The binder covered an exposed β-strand edge on a MaoC domain protein dehydratase from Sphingomonadaceae, together with the neighbouring sheet face and a loop rich in lysine and arginine. A structure prediction model produced all the structures and binding outcomes described here, and none was measured.

Target sequence: MGLYYDEMEVGQEWISPGRTVTDYDILAFATLTSDMNPIHVDHEYCKTTPFGAPIAHGFLIASLAAGFGARMGIAEGTIVANLGISWRFQNPVKAGDTIHLVMSVKEKRPSKSRPGEGIIIRTYDVKNQRGETCAIGEVAATFKCKPTD

Starting binder, 65 residues: SDKDDIEDQLEFFESQLEEYGDETMVFFFTLRSSGRTFMFMVEFKGGENKEAVIKEVEDKMLKLL

Here is the predicted structure of the unmutated complex.
């Protein structure tokens, strides 16, 4: 069972294990989504870019982050509605980079429209092996309040 | 209700634009209406007119109700 609204505090953090992103991951995502932009798949093209090598799709990194977050289990059975998610992509991820998720509670407040629920905004900060943010997301959702009595 | 969710979703969207409005952001929202699910993807390019973008998104959400 996940956490109720009342059981989360601003500044509380969860940290995932690391996962190395491989050339296979990037190519598989490119073929799955049909996003074959040369920046992701064409090594010769990438020699002319500031990155020097293919970079992972932003959505691949966001998808991996969602998986890291889901495995933490903090929203199981206690989340009621997803309100939205934002993503900003910062440092690119290349094959060989190891990423992990730092998920934290950024904000909590009672729901104006849903008695017995509270709104939690969580930050998803995807960091590489150098501690740099590669992607940062904010996930807004309503959570059940802890039952009384 | 779907309408209650829109209010909370717009409040979240507005807060993100207020905090990060100089950056490019991608937003995903999910609306349920009449047994169907609709997903909004909104790309906000830094420096756009926040009020105009918020109004456009609100109008689109309300039309799906």
């Amino acid at each position: 069972m996940g956490l109720y609204y009342d059981e989360m505090e601003v500044g509380q953090e969860w940290i995932s294990p690391g996962r190395t992103v491989t050339d296979y991951d990037i190519l598989a995502f490119a073929t799955l989504t049909s996003d074959m932009n040369p920046i992701h798949v064409d090594h010769e093209y990438c020699k002319t870019t500031p990155f020097g090598a293919p970079i992972a799709h932003g959505f691949l990194i966001a998808s991996l982050a969602a998986g890291f977050g889901a495995r933490m289990g903090i929203a199981e059975g206690t989340i009621v509605a997803n309100l939205g998610i934002s993503w900003r992509f910062q440092n690119p991820v290349k094959a060989g980079d190891t990423i992990h998720l730092v998920m934290s509670v950024k904000e909590k407040r009672p729901s104006k429209s849903r008695p017995g629920e509270g709104i939690i905004i969580r930050t998803y900060d995807v960091k590489n092996q150098r501690g740099e943010t590669c992607a940062i997301g904010e996930v807004a959702a309503t959570f059940k309040c802890k039952p009384t009595d | 209700s779907d309408k209650d969710d829109i209010e909370d979703q717009l409040e979240f969207f507005e807060s993100q634009l207020e905090e990060y409005g100089d950056e490019t952001m991608v937003f995903f929202f999910t609306l349920r209406s009449s047994g169907r699910t609709f997903m909004f993807m909104v790309e906000f390019k830094g420096g756009e007119n926040k009020e105009a973008v918020i109004k456009e998104v609100e109008d689109k959400m309300l039309k799906l109700l």

The binder laid its first helix across the sheet and paired its first strand with the target's edge. Below, Phe59 and every residue numbered above 80 belong to the target, and the rest to the binder. Each candidate was built from, and compared with, the best design so far, called the parent.

The first candidate had asparagine in place of Asp4, proline in place of Phe12 and leucine in place of Met25. It was expected to be a far weaker binder, and the model could not place it reliably. Phe12 had reached from the helix onto target Gly84, Ile85, Ile121, Glu138 and Ala140. Proline removes that ring and disrupts helical hydrogen bonding, making it the likeliest culprit of the three.

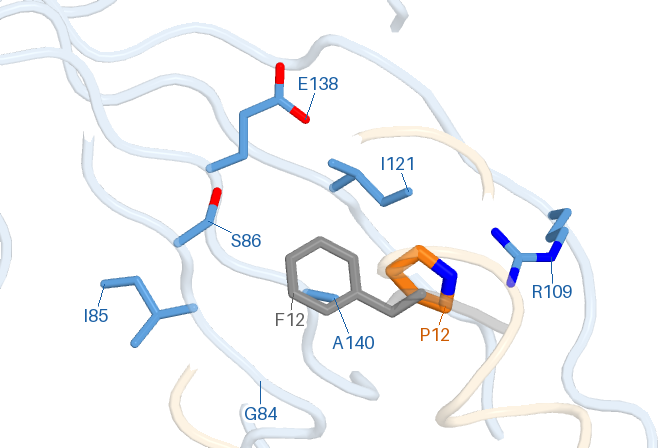
Proline (new, orange) in place of Phe12 (old, gray), with target residues including Ile85, Ile121 and Ala140 in blue. Only one of the repeated predictions is pictured each time, with dashes for its possible hydrogen bonds; the text goes by what most predictions agree on, which may be fewer bonds.

Glutamate in place of Asp5, with aspartate in place of Thr24, gave a predicted gain and became the parent. Position 5 kept its salt bridge to target Arg114, while loop position 24 still only grazed Trp87 and Arg88. Glutamate suits a helix better than aspartate does, but the contacts did not explain the gain.

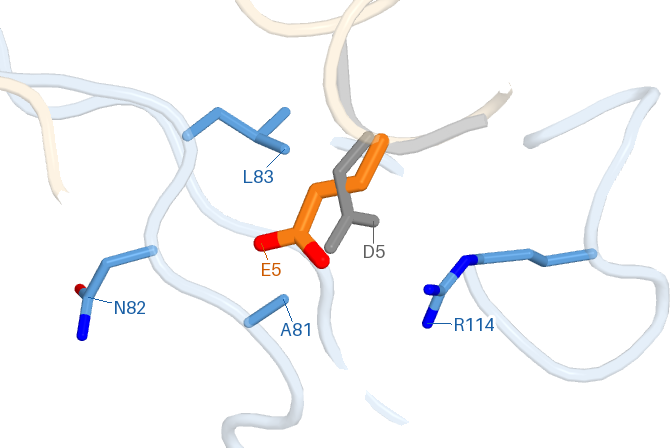
Glutamate in place of Asp5, beside target Leu83 and Arg114.

With isoleucine in place of Glu23, the candidate was expected to be a much weaker binder. This loop residue still lay against target Arg88 but no longer formed a salt bridge with it, suggesting that the charge mattered beyond simple contact.

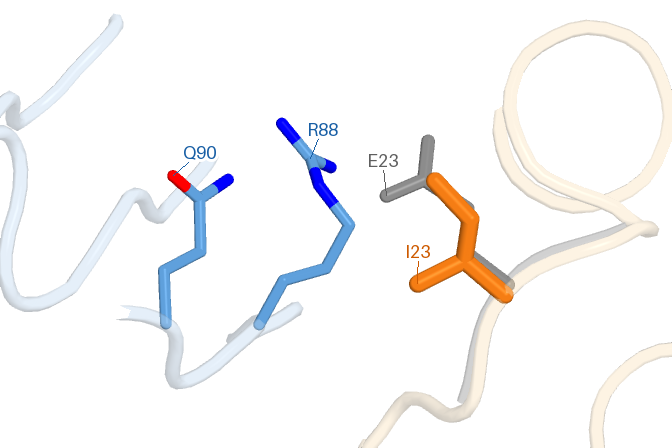
Isoleucine in place of Glu23, with target Arg88 and Gln90.

Arginine in place of Glu11, isoleucine in place of Phe12 and leucine in place of Phe28 brought a large predicted loss, with no trustworthy binding arrangement. Glu11 had paired with target Arg109, and Phe28 had rested on Phe59 and Trp87. The charge reversal or the loss of either aromatic ring could have been responsible.

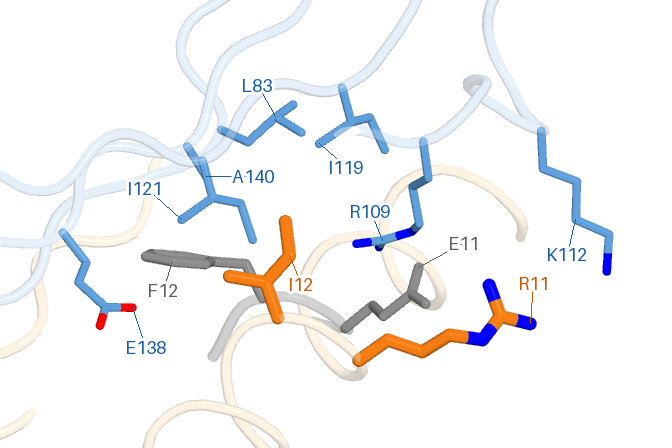
Isoleucine in place of Phe12 and arginine in place of Glu11, near target Arg109, Lys112 and Ile121.

Glycine in place of Glu5 left predicted binding about the same, and the parent stayed. The salt bridge to target Arg114 disappeared, but binder Asp8 gained hydrogen bonds to Ser111 and Ser113, and Glu11 paired with Lys112. These may have compensated.

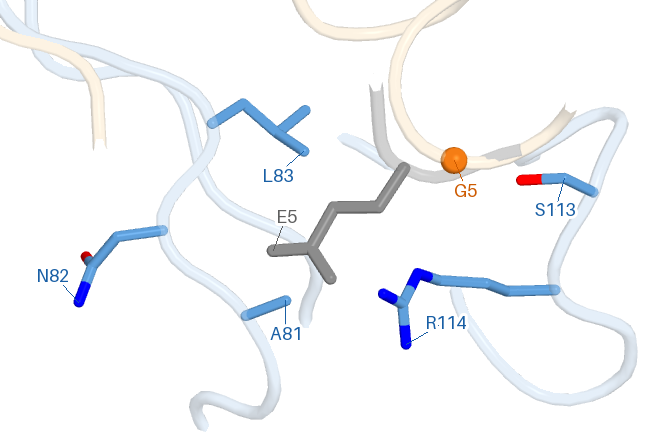
Glycine in place of Glu5, near target Ser113 and Arg114.

A candidate with arginine in place of Glu11 and aspartate in place of Glu19 was expected to be a far weaker binder. Arg11 found no steady partner where glutamate had paired with target Arg109, and the shorter Asp19 hardly reached Lys106. Both helix positions thus lost salt bridges, and their effects could not be separated.

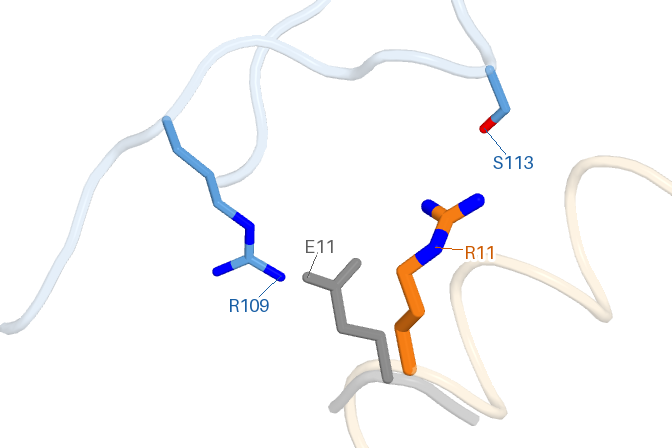
Arginine in place of Glu11, with target Arg109 and Ser113.

Serine in place of Glu5, arginine in place of Tyr20 and tyrosine in place of Phe27 produced a large predicted loss and an uncertain placement. Tyr20 had leaned on target Arg88 and hydrogen-bonded to Lys106 and Glu138, so arginine there would sit among positive neighbours. That was a plausible cause, though the substitution at Phe27, which had covered Ser86, could also have contributed.

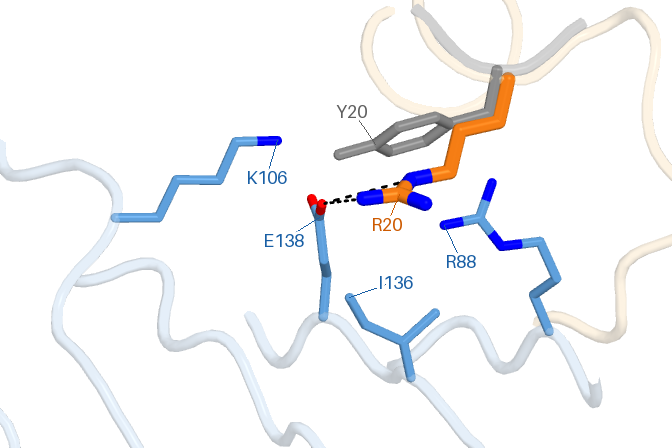
Arginine in place of Tyr20, among target Arg88, Lys106 and Glu138.

Proline in place of Thr30 was expected to make a stronger binder, and was carried forward. Threonine had made no lasting target contact from this position in the first strand, whereas proline packed against Asn82. Its ring probably extended the contact along the target's edge and may have stiffened the backbone. Binder Gln16 lost some packing against Ser86.

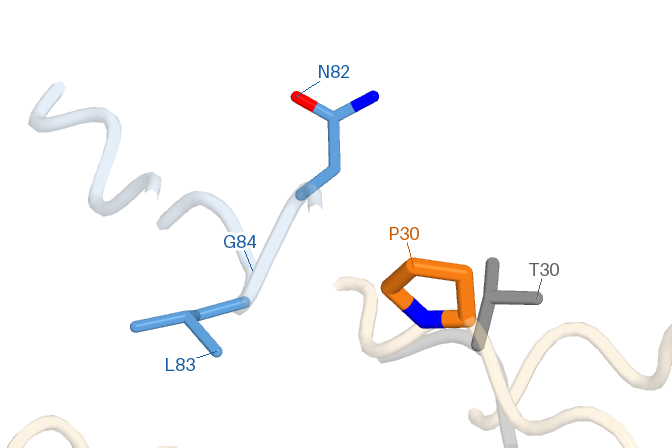
Proline in place of Thr30, alongside target Asn82, Leu83 and Gly84.

Arginine in place of Gln9 led to a predicted loss. From the helix, glutamine had packed on target Leu83 and hydrogen-bonded to its backbone. Arginine kept the packing but bonded to the backbone of Asn82 instead, and brought positive charge near Arg114, which lost its salt bridge to binder Asp2. Both the displaced bond and the repulsion may have hurt.

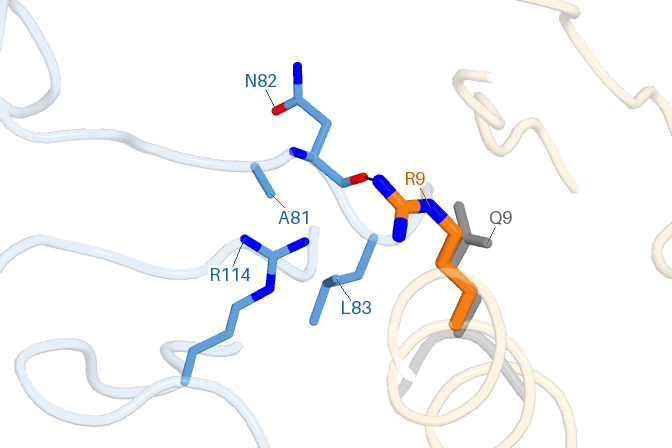
Arginine in place of Gln9, near target Asn82, Leu83 and Arg114.

With phenylalanine in place of Tyr20, the candidate was expected to be a weaker binder. The ring still lay on target Arg88 and Glu138, but the hydrogen bonds to Lys106 and Glu138 were gone. Since only a hydroxyl was removed, this was good evidence that those bonds contributed.

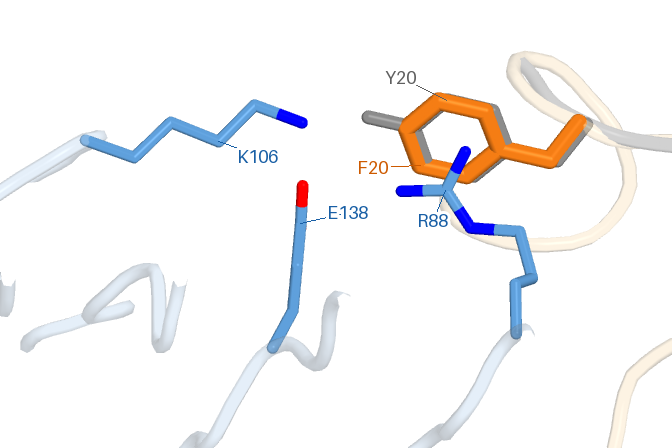
Phenylalanine in place of Tyr20, with target Arg88, Lys106 and Glu138.

Combining arginine in place of Glu11, aspartate in place of Gln16 and isoleucine in place of Glu19 gave a large predicted loss, and no dependable complex emerged. The substitutions removed the acids that had paired with target Arg109 and Lys106. They also put a negative charge where Gln16 had hydrogen-bonded to Ser86 and the acidic Glu138, so each was chemically suspect.

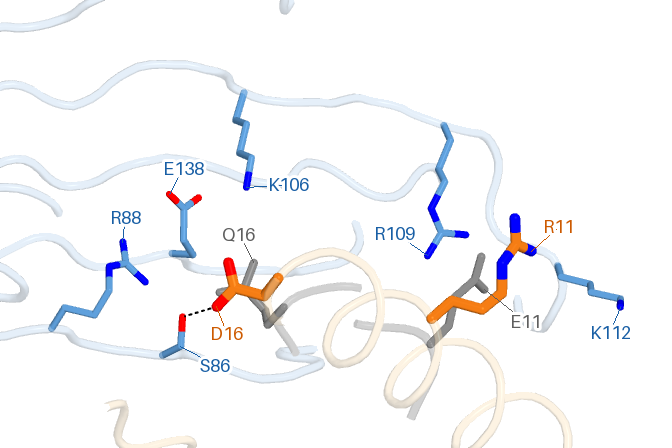
Aspartate in place of Gln16 and arginine in place of Glu11, near target Ser86, Arg109 and Glu138.

Glycine in place of Glu5, together with proline in place of Glu11, was expected to yield a much weaker binder. Glu5 made only glancing contacts in this parent, and glycine had been tolerated there earlier. Suspicion therefore fell on Pro11, which gave up the salt bridge to target Arg109 and probably distorted the helix.

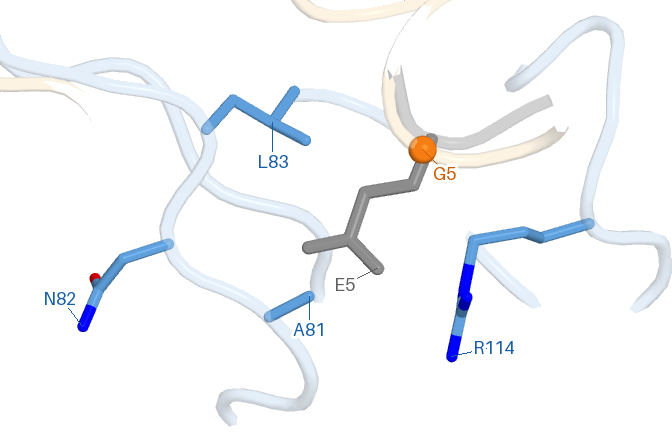
Glycine in place of Glu5, beside target Leu83 and Arg114.

Arginine in place of Glu5 made no appreciable predicted difference and was not kept. It packed on target Ala81 and Arg114 and formed a salt bridge with Glu117. The like charge of Arg114, and the loss of that residue's pairing with binder Asp2, may have cancelled the benefit.

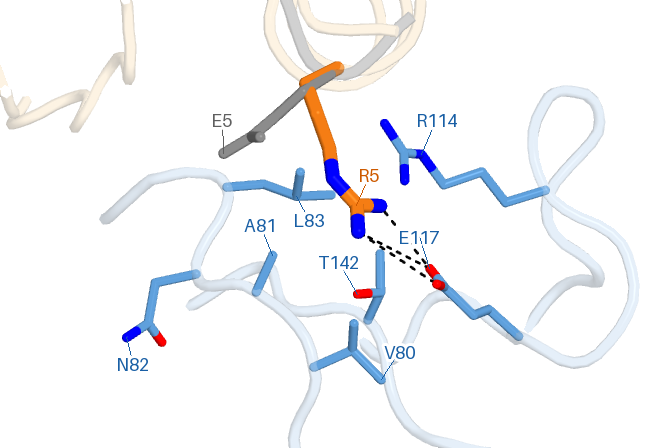
Arginine in place of Glu5, with target Ala81, Arg114 and Glu117.

A large predicted loss followed tyrosine in place of Gln9 and lysine in place of Glu11. Tyrosine kept contact with target Leu83 but not the hydrogen bond to its backbone, while lysine only brushed Arg109, where there had been a salt bridge. Either missing polar interaction could have mattered.

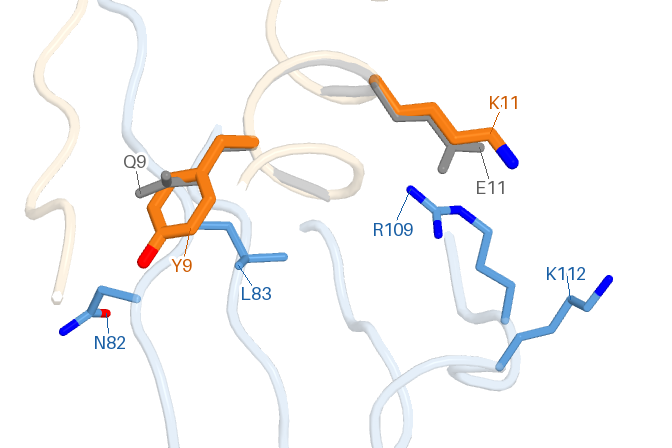
Tyrosine in place of Gln9 and lysine in place of Glu11, near target Leu83 and Arg109.

The candidate with asparagine in place of Asp4 and phenylalanine in place of Gln9 was expected to be a weaker binder. Position 4 stayed against target Ser113, but Phe9 scarcely touched Leu83 and could not hydrogen-bond to it. Binder Asp8 also slipped off Ile119. Every replacement of Gln9 had lost the Leu83 backbone bond, which pointed to that position.

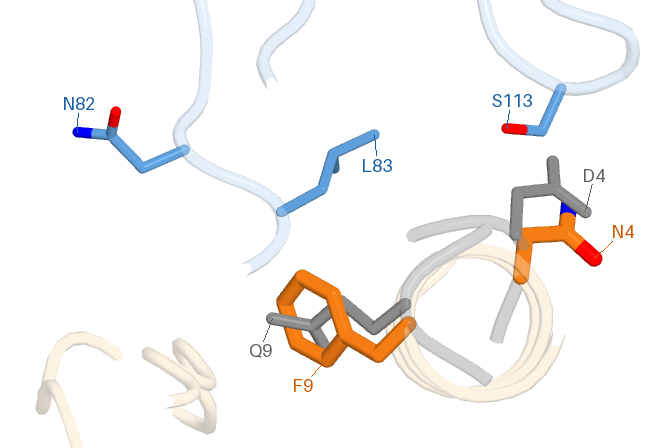
Phenylalanine in place of Gln9 and asparagine in place of Asp4, with target Leu83 and Ser113.

Leucine in place of Asp8, tyrosine in place of Phe12 and lysine in place of Tyr20 resulted in a large predicted loss, leaving the binder's position unresolved. Asp8 had lain against target Leu83 and Ile119. Tyr12 would add a hydroxyl to a largely nonpolar patch, and Lys20 would replace a hydrogen-bonding ring with a positive charge near Arg88 and Lys106. No single cause could be assigned.

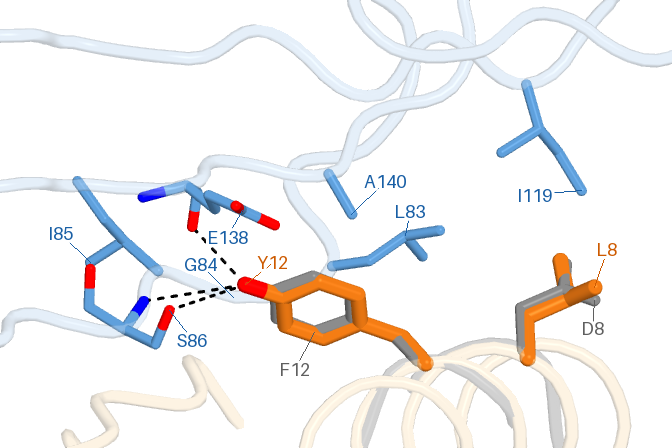
Tyrosine in place of Phe12 and leucine in place of Asp8, near target Leu83, Ile85 and Ile119.

Arginine in place of Val26 was expected to give a far weaker binder. This strand position kept both its contact with target Phe59 and its backbone hydrogen bond to Trp87, so the contacts offered little explanation. A long, charged side chain may simply fit this aromatic setting worse than compact, strand-favoring valine.

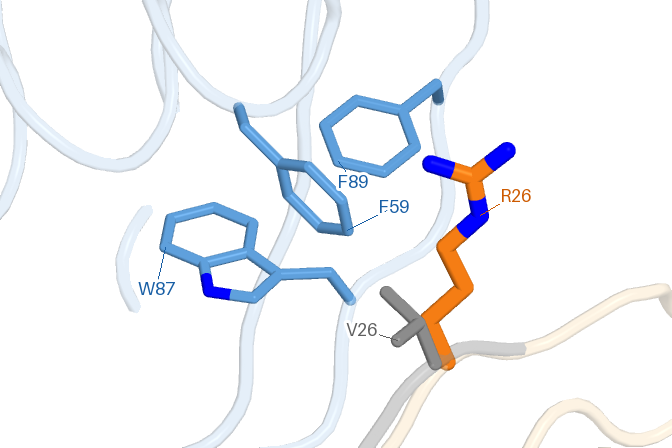
Arginine in place of Val26, among target Phe59, Trp87 and Phe89.

Asparagine in place of Gln16, glutamine in place of Asp22 and isoleucine in place of Met25 gave a predicted gain, and all were kept. The shorter Asn16 retained the hydrogen bonds to target Ser86 and Glu138, Ile25 packed on Arg88 as methionine had, and loop position 22 still made no steady contact. Binder Glu5 settled against Leu83. Isoleucine's preference for strands may have helped, but no substitution was tested alone.

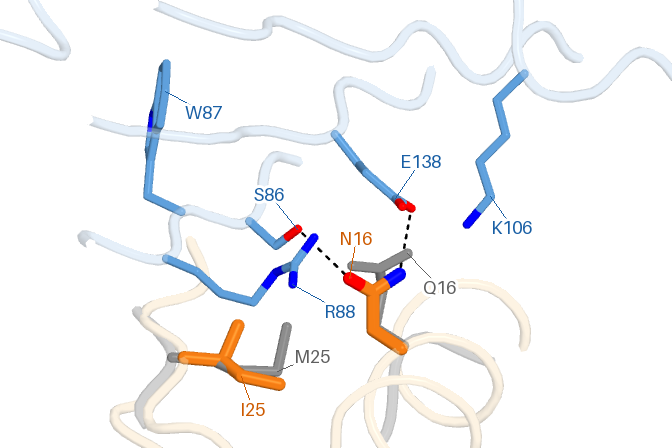
Asparagine in place of Gln16 and isoleucine in place of Met25, with target Ser86, Arg88 and Glu138.

That candidate was the best overall, carrying Glu5, Asn16, Gln22, Asp24, Ile25 and Pro30. Its interface was modelled with confidence, and it was expected to be a far stronger binder than the starting design.

Final binder: SDKDEIEDQLEFFESNLEEYGQEDIVFFFPLRSSGRTFMFMVEFKGGENKEAVIKEVEDKMLKLL

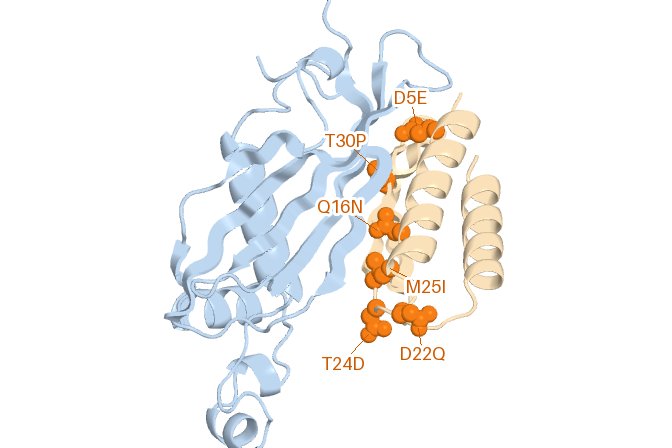
The final complex, with the target in pale blue, the binder in pale orange and side chains that differ from the start as orange spheres.

For this target, the predictions favored a strand paired with the backbone of Ile85 and Trp87, with nonpolar Val26 and Phe28 against Phe59 and proline at position 30 against Asn82. On the helix, they favored phenylalanine at 12 over the Ile85, Ile121 and Ala140 patch, although it was never replaced alone. Around it, the preferred polar groups were glutamine at 9 for the Leu83 backbone, a neutral amide at 16 for Ser86 and Glu138, and tyrosine at 20 for Lys106 and Glu138.

They also favored glutamates facing the target's basic residues: position 23 for Arg88 and, on evidence from combined substitutions, 11 for Arg109 and Lys112 and 19 for Lys106. Position 5 was tolerant. The things to avoid, by these predictions, were positive charge at 9, 11, 20 or 26, proline in the middle of the helix, and nonpolar replacements that keep a contact but give up its hydrogen bond or salt bridge.